Biochemist: The target is a DUF7344 domain-containing protein from Halorussus, possibly just one domain of it: MTPRHSPESDGPERGRSAEVDATFAVLSAAERRHALYYLRERESATLDELATVVAGWLRAREDEAGVATPEDRERVRAELHHVHLPRLAAAGIVCYDLDSGEVTLRALPAFLDATIERSLATDRERGGGSRDAPGD

The starting design is a 73-residue minibinder: MAELAFLLETFRRIMSFDPLFFPDKSSLRRFVKSVLLFFLDNVRRFADASSEEAEEAAREAREIARRALRRAR

In silico complex, binder last:
Amino acid sequence: MTPRHSPESDGPERGRSAEVDATFAVLSAAERRHALYYLRERESATLDELATVVAGWLRAREDEAGVATPEDRERVRAELHHVHLPRLAAAGIVCYDLDSGEVTLRALPAFLDATIERSLATDRERGGGSRDAPGD
Amino acid sequence: MAELAFLLETFRRIMSFDPLFFPDKSSLRRFVKSVLLFFLDNVRRFADASSEEAEEAAREAREIARRALRRAR
């Protein structure tokens, strides 16, 4: 007789760890984080709106200078459509209507919401004061 | 025509962001310029079909962008 592995290996600790892992998997991509930051402010947006905002946002936050290009936007749009929005929808975080392109934020689990807020707060606290534009 | 109005409304929504969301004025300016350039690229695609409306939408978008940049100062 060969008994199964201990239930403790597959038990409730794995369930709680899986929820934590799922939260960080959701937030592990900058595109998903920035889409969620925008949707927390707006509640809904189209794929095209999200692509515009996210592409501009990611370029703006990088140390490398320059404005986002149309190619950047199309790349971000494709990634949102094929990868990121489906993952968020499967996690129950958004509704993504493929016919209209409308993305709507769902109620966020408390741990995920708190983690998003912490990440956003860190991003918003970077400047100790305003910087003036160059005098050119 | 309905598409141009929709694009402009979307642009207005994006430009109403909280300026303090960005870590510095340089990043904010890059964002505003990037979004404006995306919009103007779309307007150029409509210029062949409705150039008077396209020019008006471009003028309005530039004014909205200028206001957003002034808030950063």

Where do they meet?

Structural biologist: The binder's first helix lies by target Arg42, Glu49, Thr52 and Val53, and the following loop reaches target Trp57, Leu120 and Arg124. Its second helix runs past target Gly56 and Ala60, along the loop from Val67 to Thr69, to Pro70 and Arg73. All structures and outcomes here are computed, not measured.

Biochemist: In the first trial, what happens to predicted binding with Phe6Asn + Ser34Met?

Structural biologist: It weakens, so we keep the starting sequence as the working design. Methionine reaches target Arg59 but cannot make serine's hydrogen bond to the backbone of target Ala68. Position 6 also loses a faint contact with target Thr46, so either change could be responsible.

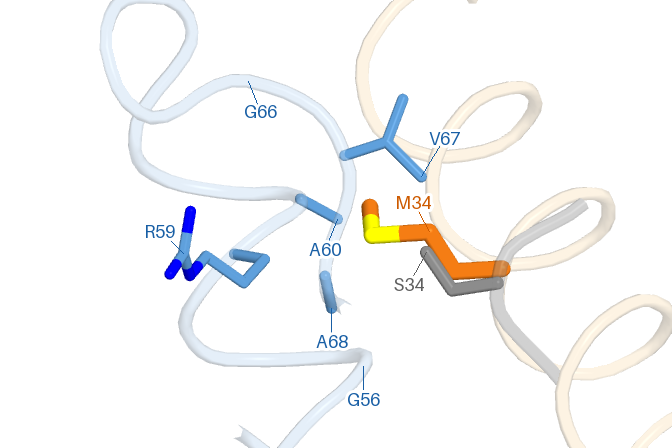
Ser34Met near target Arg59 and Ala68, with the old side chain gray, the new one orange and target residues blue. Only one of the repeated predictions is pictured each time, with dashes for its possible hydrogen bonds; the text goes by what most predictions agree on, which may be fewer bonds.

Biochemist: Would Phe22Tyr + Leu37Phe make predicted binding worse or better?

Structural biologist: Neither. Loop position 22 leaves target Trp57 and only grazes target Arg124, while position 37 in the second helix trades target Val67 for Pro70. Neither change is kept.

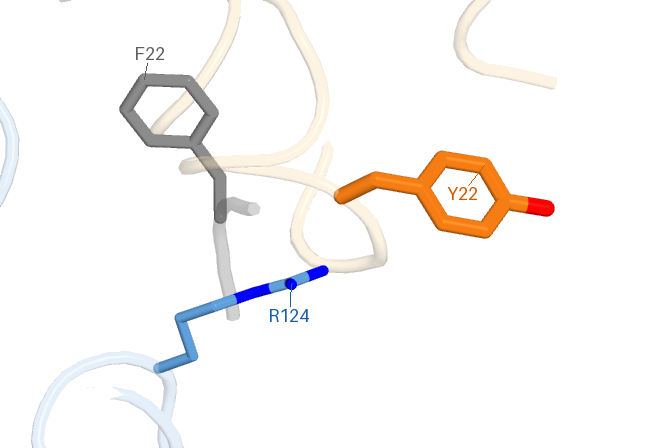
Phe22Tyr near target Arg124, with the old binder laid onto the new pose.

Biochemist: Is the binder expected to bind better with Phe21Met + Arg29Ile?

Structural biologist: No, about the same. Methionine loses target Arg124 but still covers Trp57 and Leu120, suggesting that a flexible hydrophobic chain can replace the ring. Position 29 stays clear of the target.

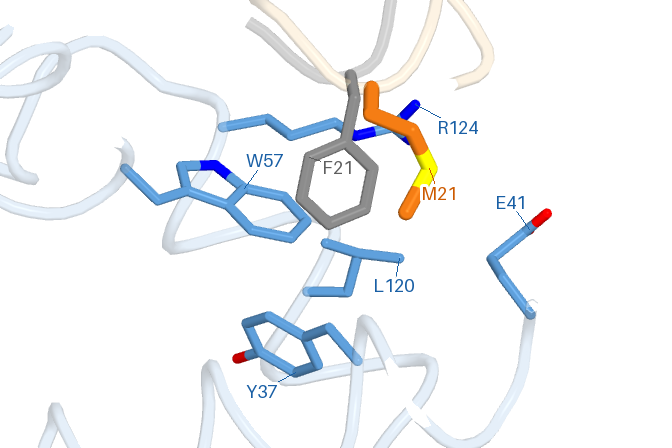
Phe21Met beside target Trp57, Leu120 and Arg124.

Biochemist: Would Phe17Trp + Phe38Leu be predicted to outcompete the working design?

Structural biologist: Yes, and both changes carry forward. In the loop, Phe17 only brushed target Arg42, whereas tryptophan spreads over target Tyr38, Val53 and Trp57. In the second helix, Leu38 gives up target Ala55 and Ala68, keeps Thr52, Thr69, Pro70 and Arg73, and adds a backbone hydrogen bond with Arg73. Binder Asp41 now forms a salt bridge with that arginine, and binder Asn42 a hydrogen bond. The larger ring may bury more hydrophobic surface while leucine lets the helix settle, but their contributions cannot be separated.

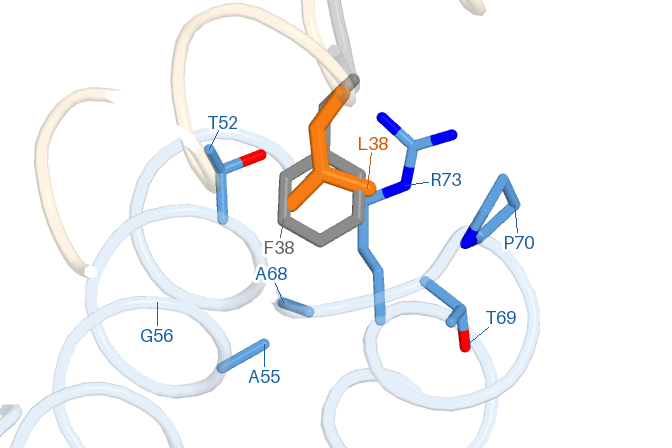
Phe38Leu among target Thr52, Thr69, Pro70 and Arg73.

Biochemist: What does Phe31Leu + Asn42Tyr do to modelled binding?

Structural biologist: It gets weaker. Phe31, in the second helix, spans target Val53, Gly56 and Trp57, and leucine falls short of Val53. Tyrosine loses the hydrogen bond to target Arg73, and binder Asp41 loses its salt bridge. Binder Phe21 and Ser27 also slip off their partners, target Trp57 and Ala60.

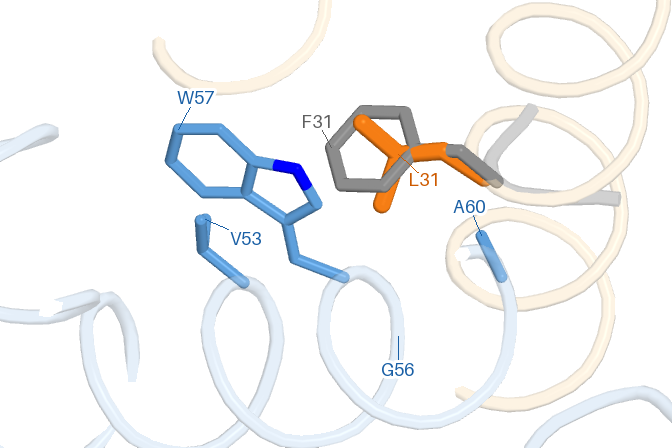
Phe31Leu against target Val53, Gly56 and Trp57.

Biochemist: Would Phe31Tyr + Ser34Met be better or worse in the predictions?

Structural biologist: Far worse, and the binder's placement becomes too uncertain to read contacts from. Tyrosine's hydroxyl may be unwelcome on the nonpolar patch that Phe31 covers. But Ser34Met removes a hydrogen-bonding group and appeared in an earlier setback, so I cannot blame tyrosine alone.

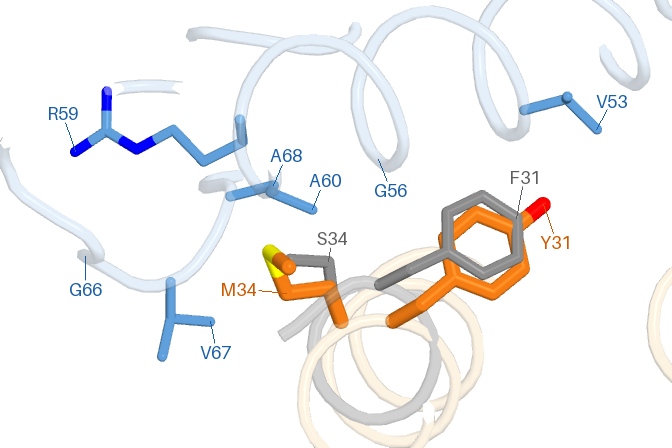
Phe31Tyr + Ser34Met near target Val53, Gly56, Arg59 and Ala68.

Biochemist: Does computed binding improve with Phe31Leu + Leu38Val?

Structural biologist: No, it is far worse. Leu31 again misses target Val53, and Val38 keeps target Thr52 and Arg73 but loses Thr69 and Pro70. The hydrogen bonds and salt bridge to Arg73 go too. Shrinking both side chains probably leaves the interface underfilled, and valine is also less suited to a helix.

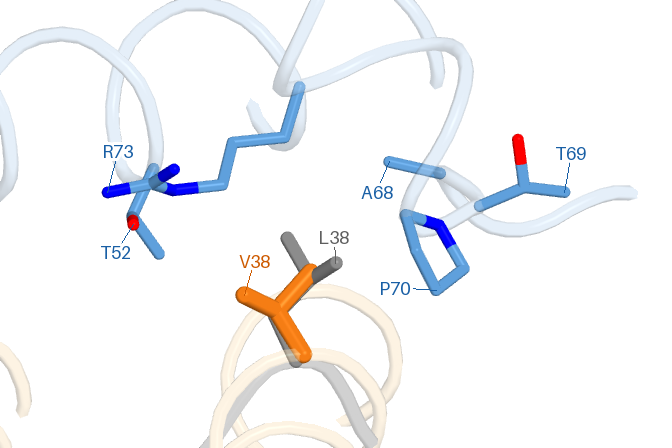
Leu38Val among target Thr52, Thr69, Pro70 and Arg73.

Biochemist: Would Ile14His + Asn42Trp be expected to beat the working design?

Structural biologist: No, it would plausibly lose. In the first helix, histidine keeps isoleucine's partners, target Glu49, Thr52 and Val53, and adds Tyr38 and a hydrogen bond to the Glu49 backbone. Trp42 only skims target Arg73, and binder Asp41's salt bridge disappears. Burying a polar ring could cost more than it gains, or the bulk at 42 could be the problem.

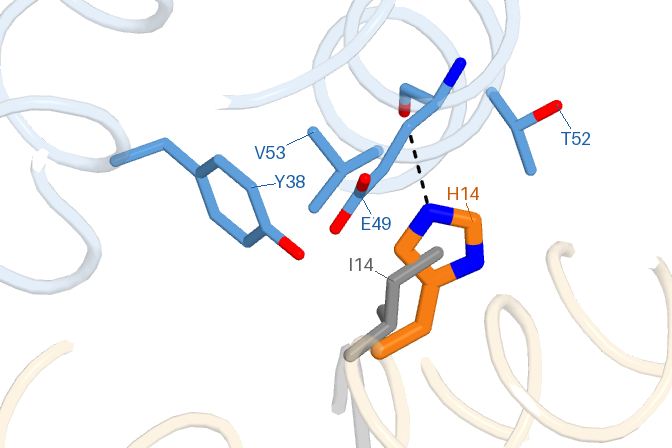
Ile14His beside target Tyr38, Glu49, Thr52 and Val53.

Biochemist: And if we go with Thr10Phe + Asp41Ser?

Structural biologist: Predicted binding gets weaker. Phenylalanine rests against target Glu49 as threonine did, finding no new partner. Serine lacks the charge to pair with target Arg73 and hardly reaches Pro70, and binder Asn42's hydrogen bond goes as well. Losing the acid is a plausible cause, though it is not isolated.

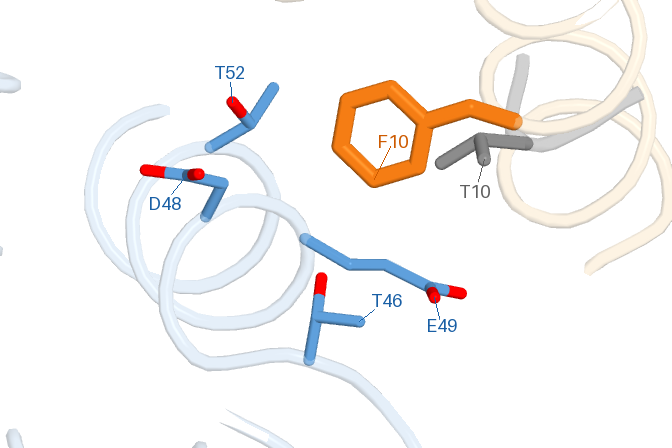
Thr10Phe near target Thr46, Asp48, Glu49 and Thr52.

Biochemist: Would Phe21Trp + Arg45Ile hurt or help modelled binding?

Structural biologist: Neither. Tryptophan adds target Tyr37 and Glu41 to Trp57 and Leu120, and isoleucine removes a positive charge near target Arg73. However, binder Trp17 loses target Val53, so gains and losses may cancel.

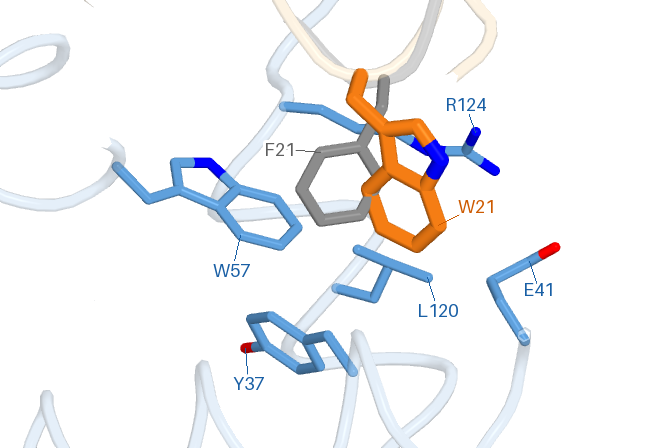
Phe21Trp among target Tyr37, Glu41, Trp57 and Leu120.

Biochemist: Is binding predicted to be better with Ser27Phe + Phe46Ala?

Structural biologist: Yes, and both join the working design. Ser27, in the second helix, met only target Ala60. Phenylalanine extends to target Trp57 and Arg61, whose flat groups make good neighbours for a ring, although binder Phe21 loses Trp57. Position 46 is off the interface in both forms, so I suspect Phe27, but this trial cannot separate them.

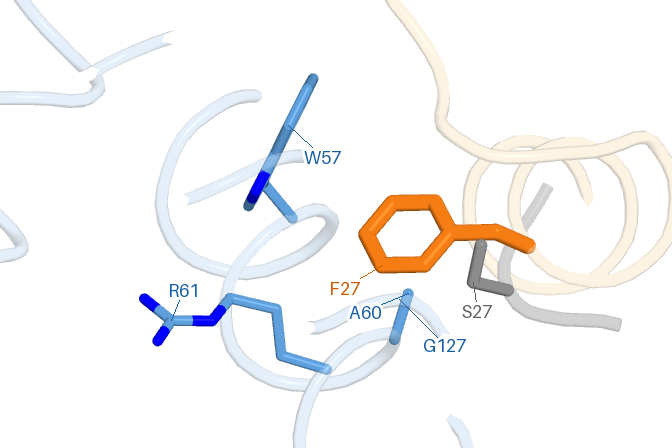
Ser27Phe beside target Trp57, Ala60 and Arg61.

Biochemist: Would Asp24Ser + Asn42Arg outcompete that design in the predictions?

Structural biologist: Plausibly not; they look evenly matched. Position 24 loses light contact with the target's glycine-rich tail. Position 42 puts a positive charge beside target Arg73, which loses its hydrogen bonds and salt bridge to the binder. A new salt bridge between binder Arg30 and target Asp63 may compensate, as may binder Phe21's return to target Trp57.

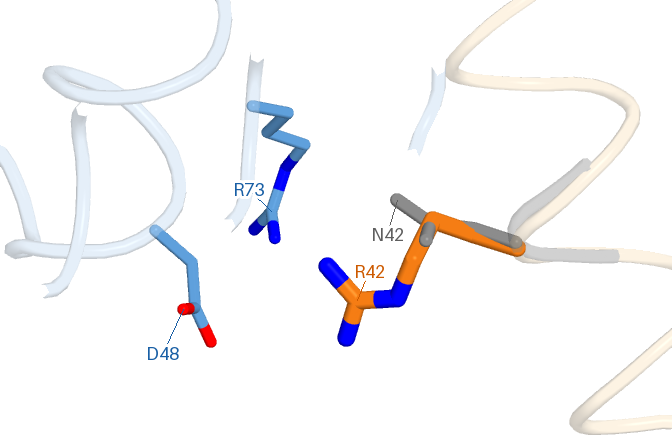
Asn42Arg near target Asp48 and Arg73.

Biochemist: What happens to expected binding with Met1Ser + Ala61Gly?

Structural biologist: It improves, and both are kept. Neither the binder's first residue nor position 61 in its third helix holds the target, before or after. Binder Arg13 and Arg45 no longer sit close to target Arg42 and Arg73, respectively, which might ease repulsion, but the contacts do not really explain the gain.

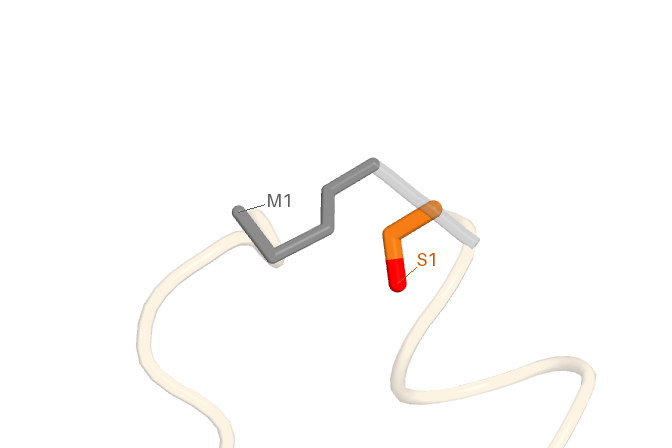
Met1Ser, with the old binder laid onto the new pose and no target residue close enough to draw.

Biochemist: Would Phe6Arg + Ala68Lys leave predicted binding worse or better?

Structural biologist: Worse. Position 6 swaps a glancing contact with target Thr46 for one with Asp48, and binder position 68, in the third helix, stays away from the target. That explains little. Both trials replacing Phe6 with something polar fare worse, so it may support the binder's own fold.

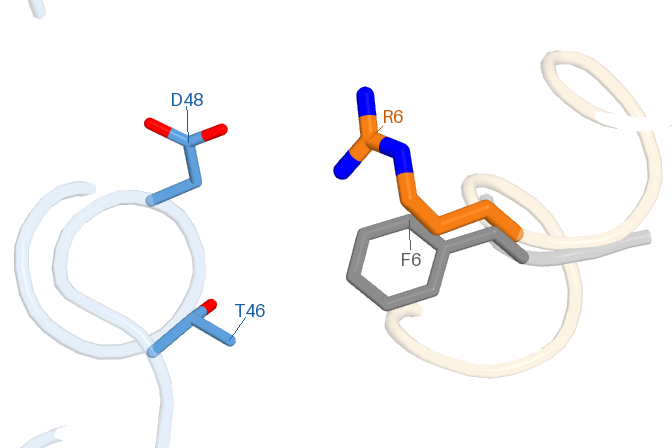
Phe6Arg near target Thr46 and Asp48.

Biochemist: Does the binder do better with Phe22Gln + Asn42Gln?

Structural biologist: No, its predicted binding is about the same. Binder positions 22 and 23 come off target Trp57. Gln42 only brushes target Thr52 and Arg73, and the hydrogen bonds and salt bridge to Arg73 vanish. Those bonds appear dispensable here, so their loss may not explain the earlier setbacks.

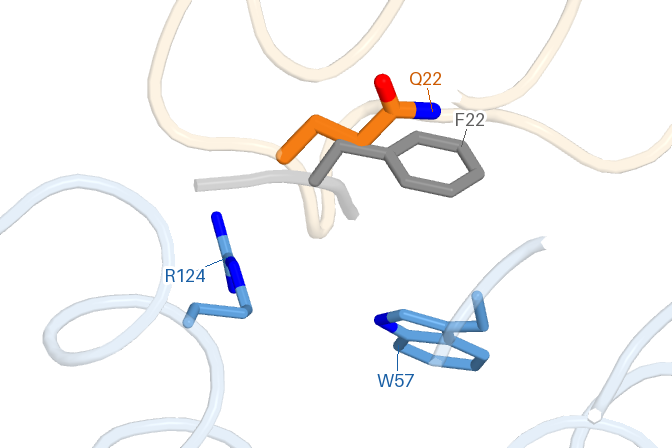
Phe22Gln near target Trp57 and Arg124.

Biochemist: Would Pro23Gln + Leu37Ala be expected to displace the working design?

Structural biologist: Probably not; they look level. Glutamine keeps proline's contact with target Trp57 but loses Gly127 and Gly128, and binder Leu20 loses its backbone hydrogen bond with target Arg124. Alanine scarcely reaches target Val67, where leucine rested. These contacts seem peripheral.

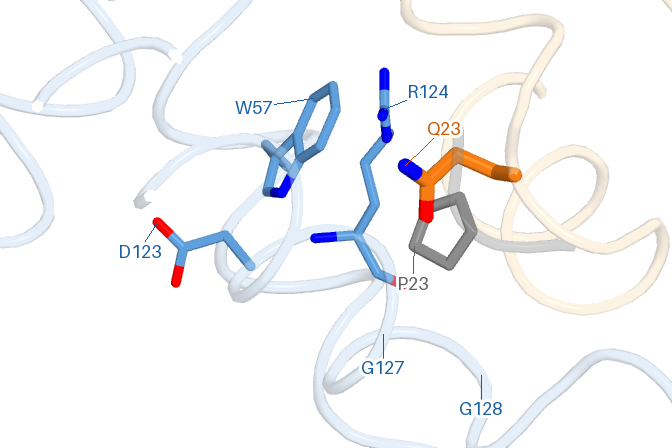
Pro23Gln near target Trp57, Gly127 and Gly128.

Biochemist: What happens to computed binding with Ser34Asn + Asn42Gln?

Structural biologist: It is roughly unchanged. Asn34 keeps the hydrogen bond to the backbone of target Ala68, adds another to that of Gly56, and touches Arg59 and Val67. Gln42 again loses its bond to target Arg73, and binder Leu38 loosens from target Pro70 and Arg73. Asparagine may be tolerated where methionine seems not to be because it can still bond to the backbone.

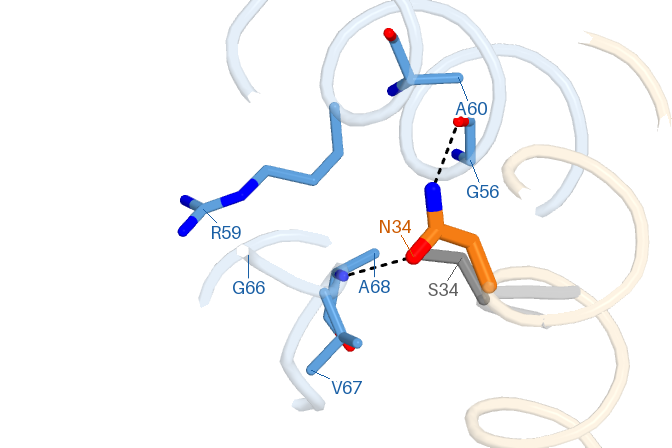
Ser34Asn beside target Gly56, Arg59, Val67 and Ala68.

Biochemist: Would Leu20Lys + Phe27Met be worse or better for predicted binding?

Structural biologist: Neither. The hydrogen bond from position 20 to target Arg124 uses the binder's backbone, so it survives. Met27 keeps target Ala60 and Arg61 but loses Trp57, suggesting that hydrophobic reach matters more here than a ring.

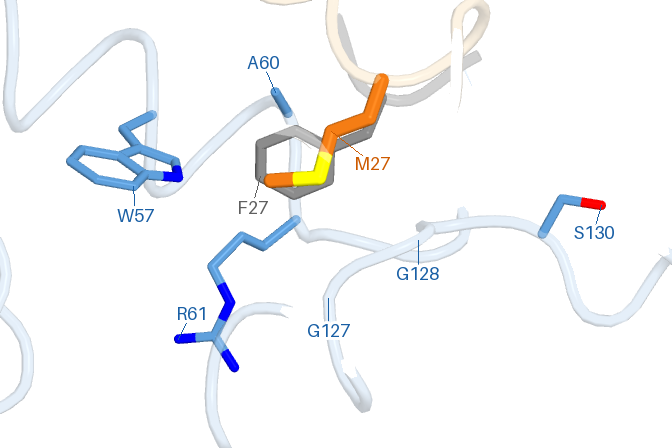
Phe27Met near target Trp57, Ala60 and Arg61.

Biochemist: Which design comes out best overall?

Structural biologist: The one carrying Met1Ser + Phe17Trp + Ser27Phe + Phe38Leu + Phe46Ala + Ala61Gly. It is predicted to bind far better than the start, with a confidently modelled interface: SAELAFLLETFRRIMSWDPLFFPDKSFLRRFVKSVLLLFLDNVRRAADASSEEAEEAAREGREIARRALRRAR

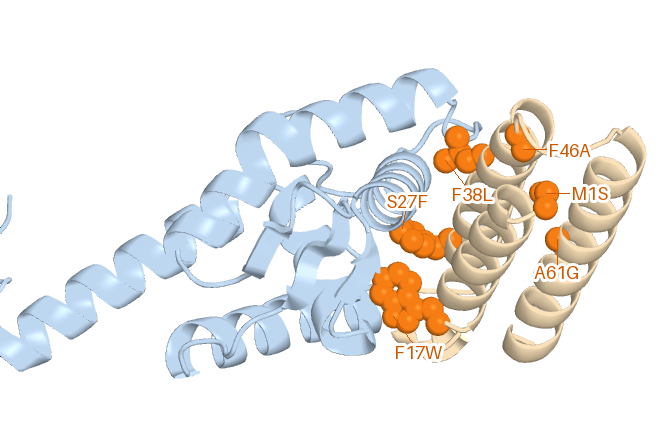
The final complex, with the target pale blue, the binder pale orange and side chains that differ from the start as orange spheres.

Biochemist: So what does this target want from a binder?

Structural biologist: The predictions favor hydrophobic cover around target Val53, Gly56 and Trp57, supplied by binder Ile14, Trp17 and Phe31. They favor phenylalanine or methionine at binder position 27, over target Ala60 and Arg61, and leucine at 38, between target Thr52 and Pro70. Position 21 accepts various large hydrophobic residues.

Around that core, they favor a small hydrogen-bond donor at binder position 34 for the target's Ala68 backbone, and aspartate at 41 facing target Arg73, though that salt bridge can be lost without penalty. Binder Arg13 pairs with target Glu49 but goes untested. Binder positions 20, 22, 23 and 37 look permissive.

In the binder, the predictions argue against leucine or tyrosine at 31, valine at 38, methionine at 34, histidine at 14, phenylalanine at 10, serine at 41, polar residues at 6 and large aromatics at 42. Since every change comes paired with another, each of those warnings is an inference.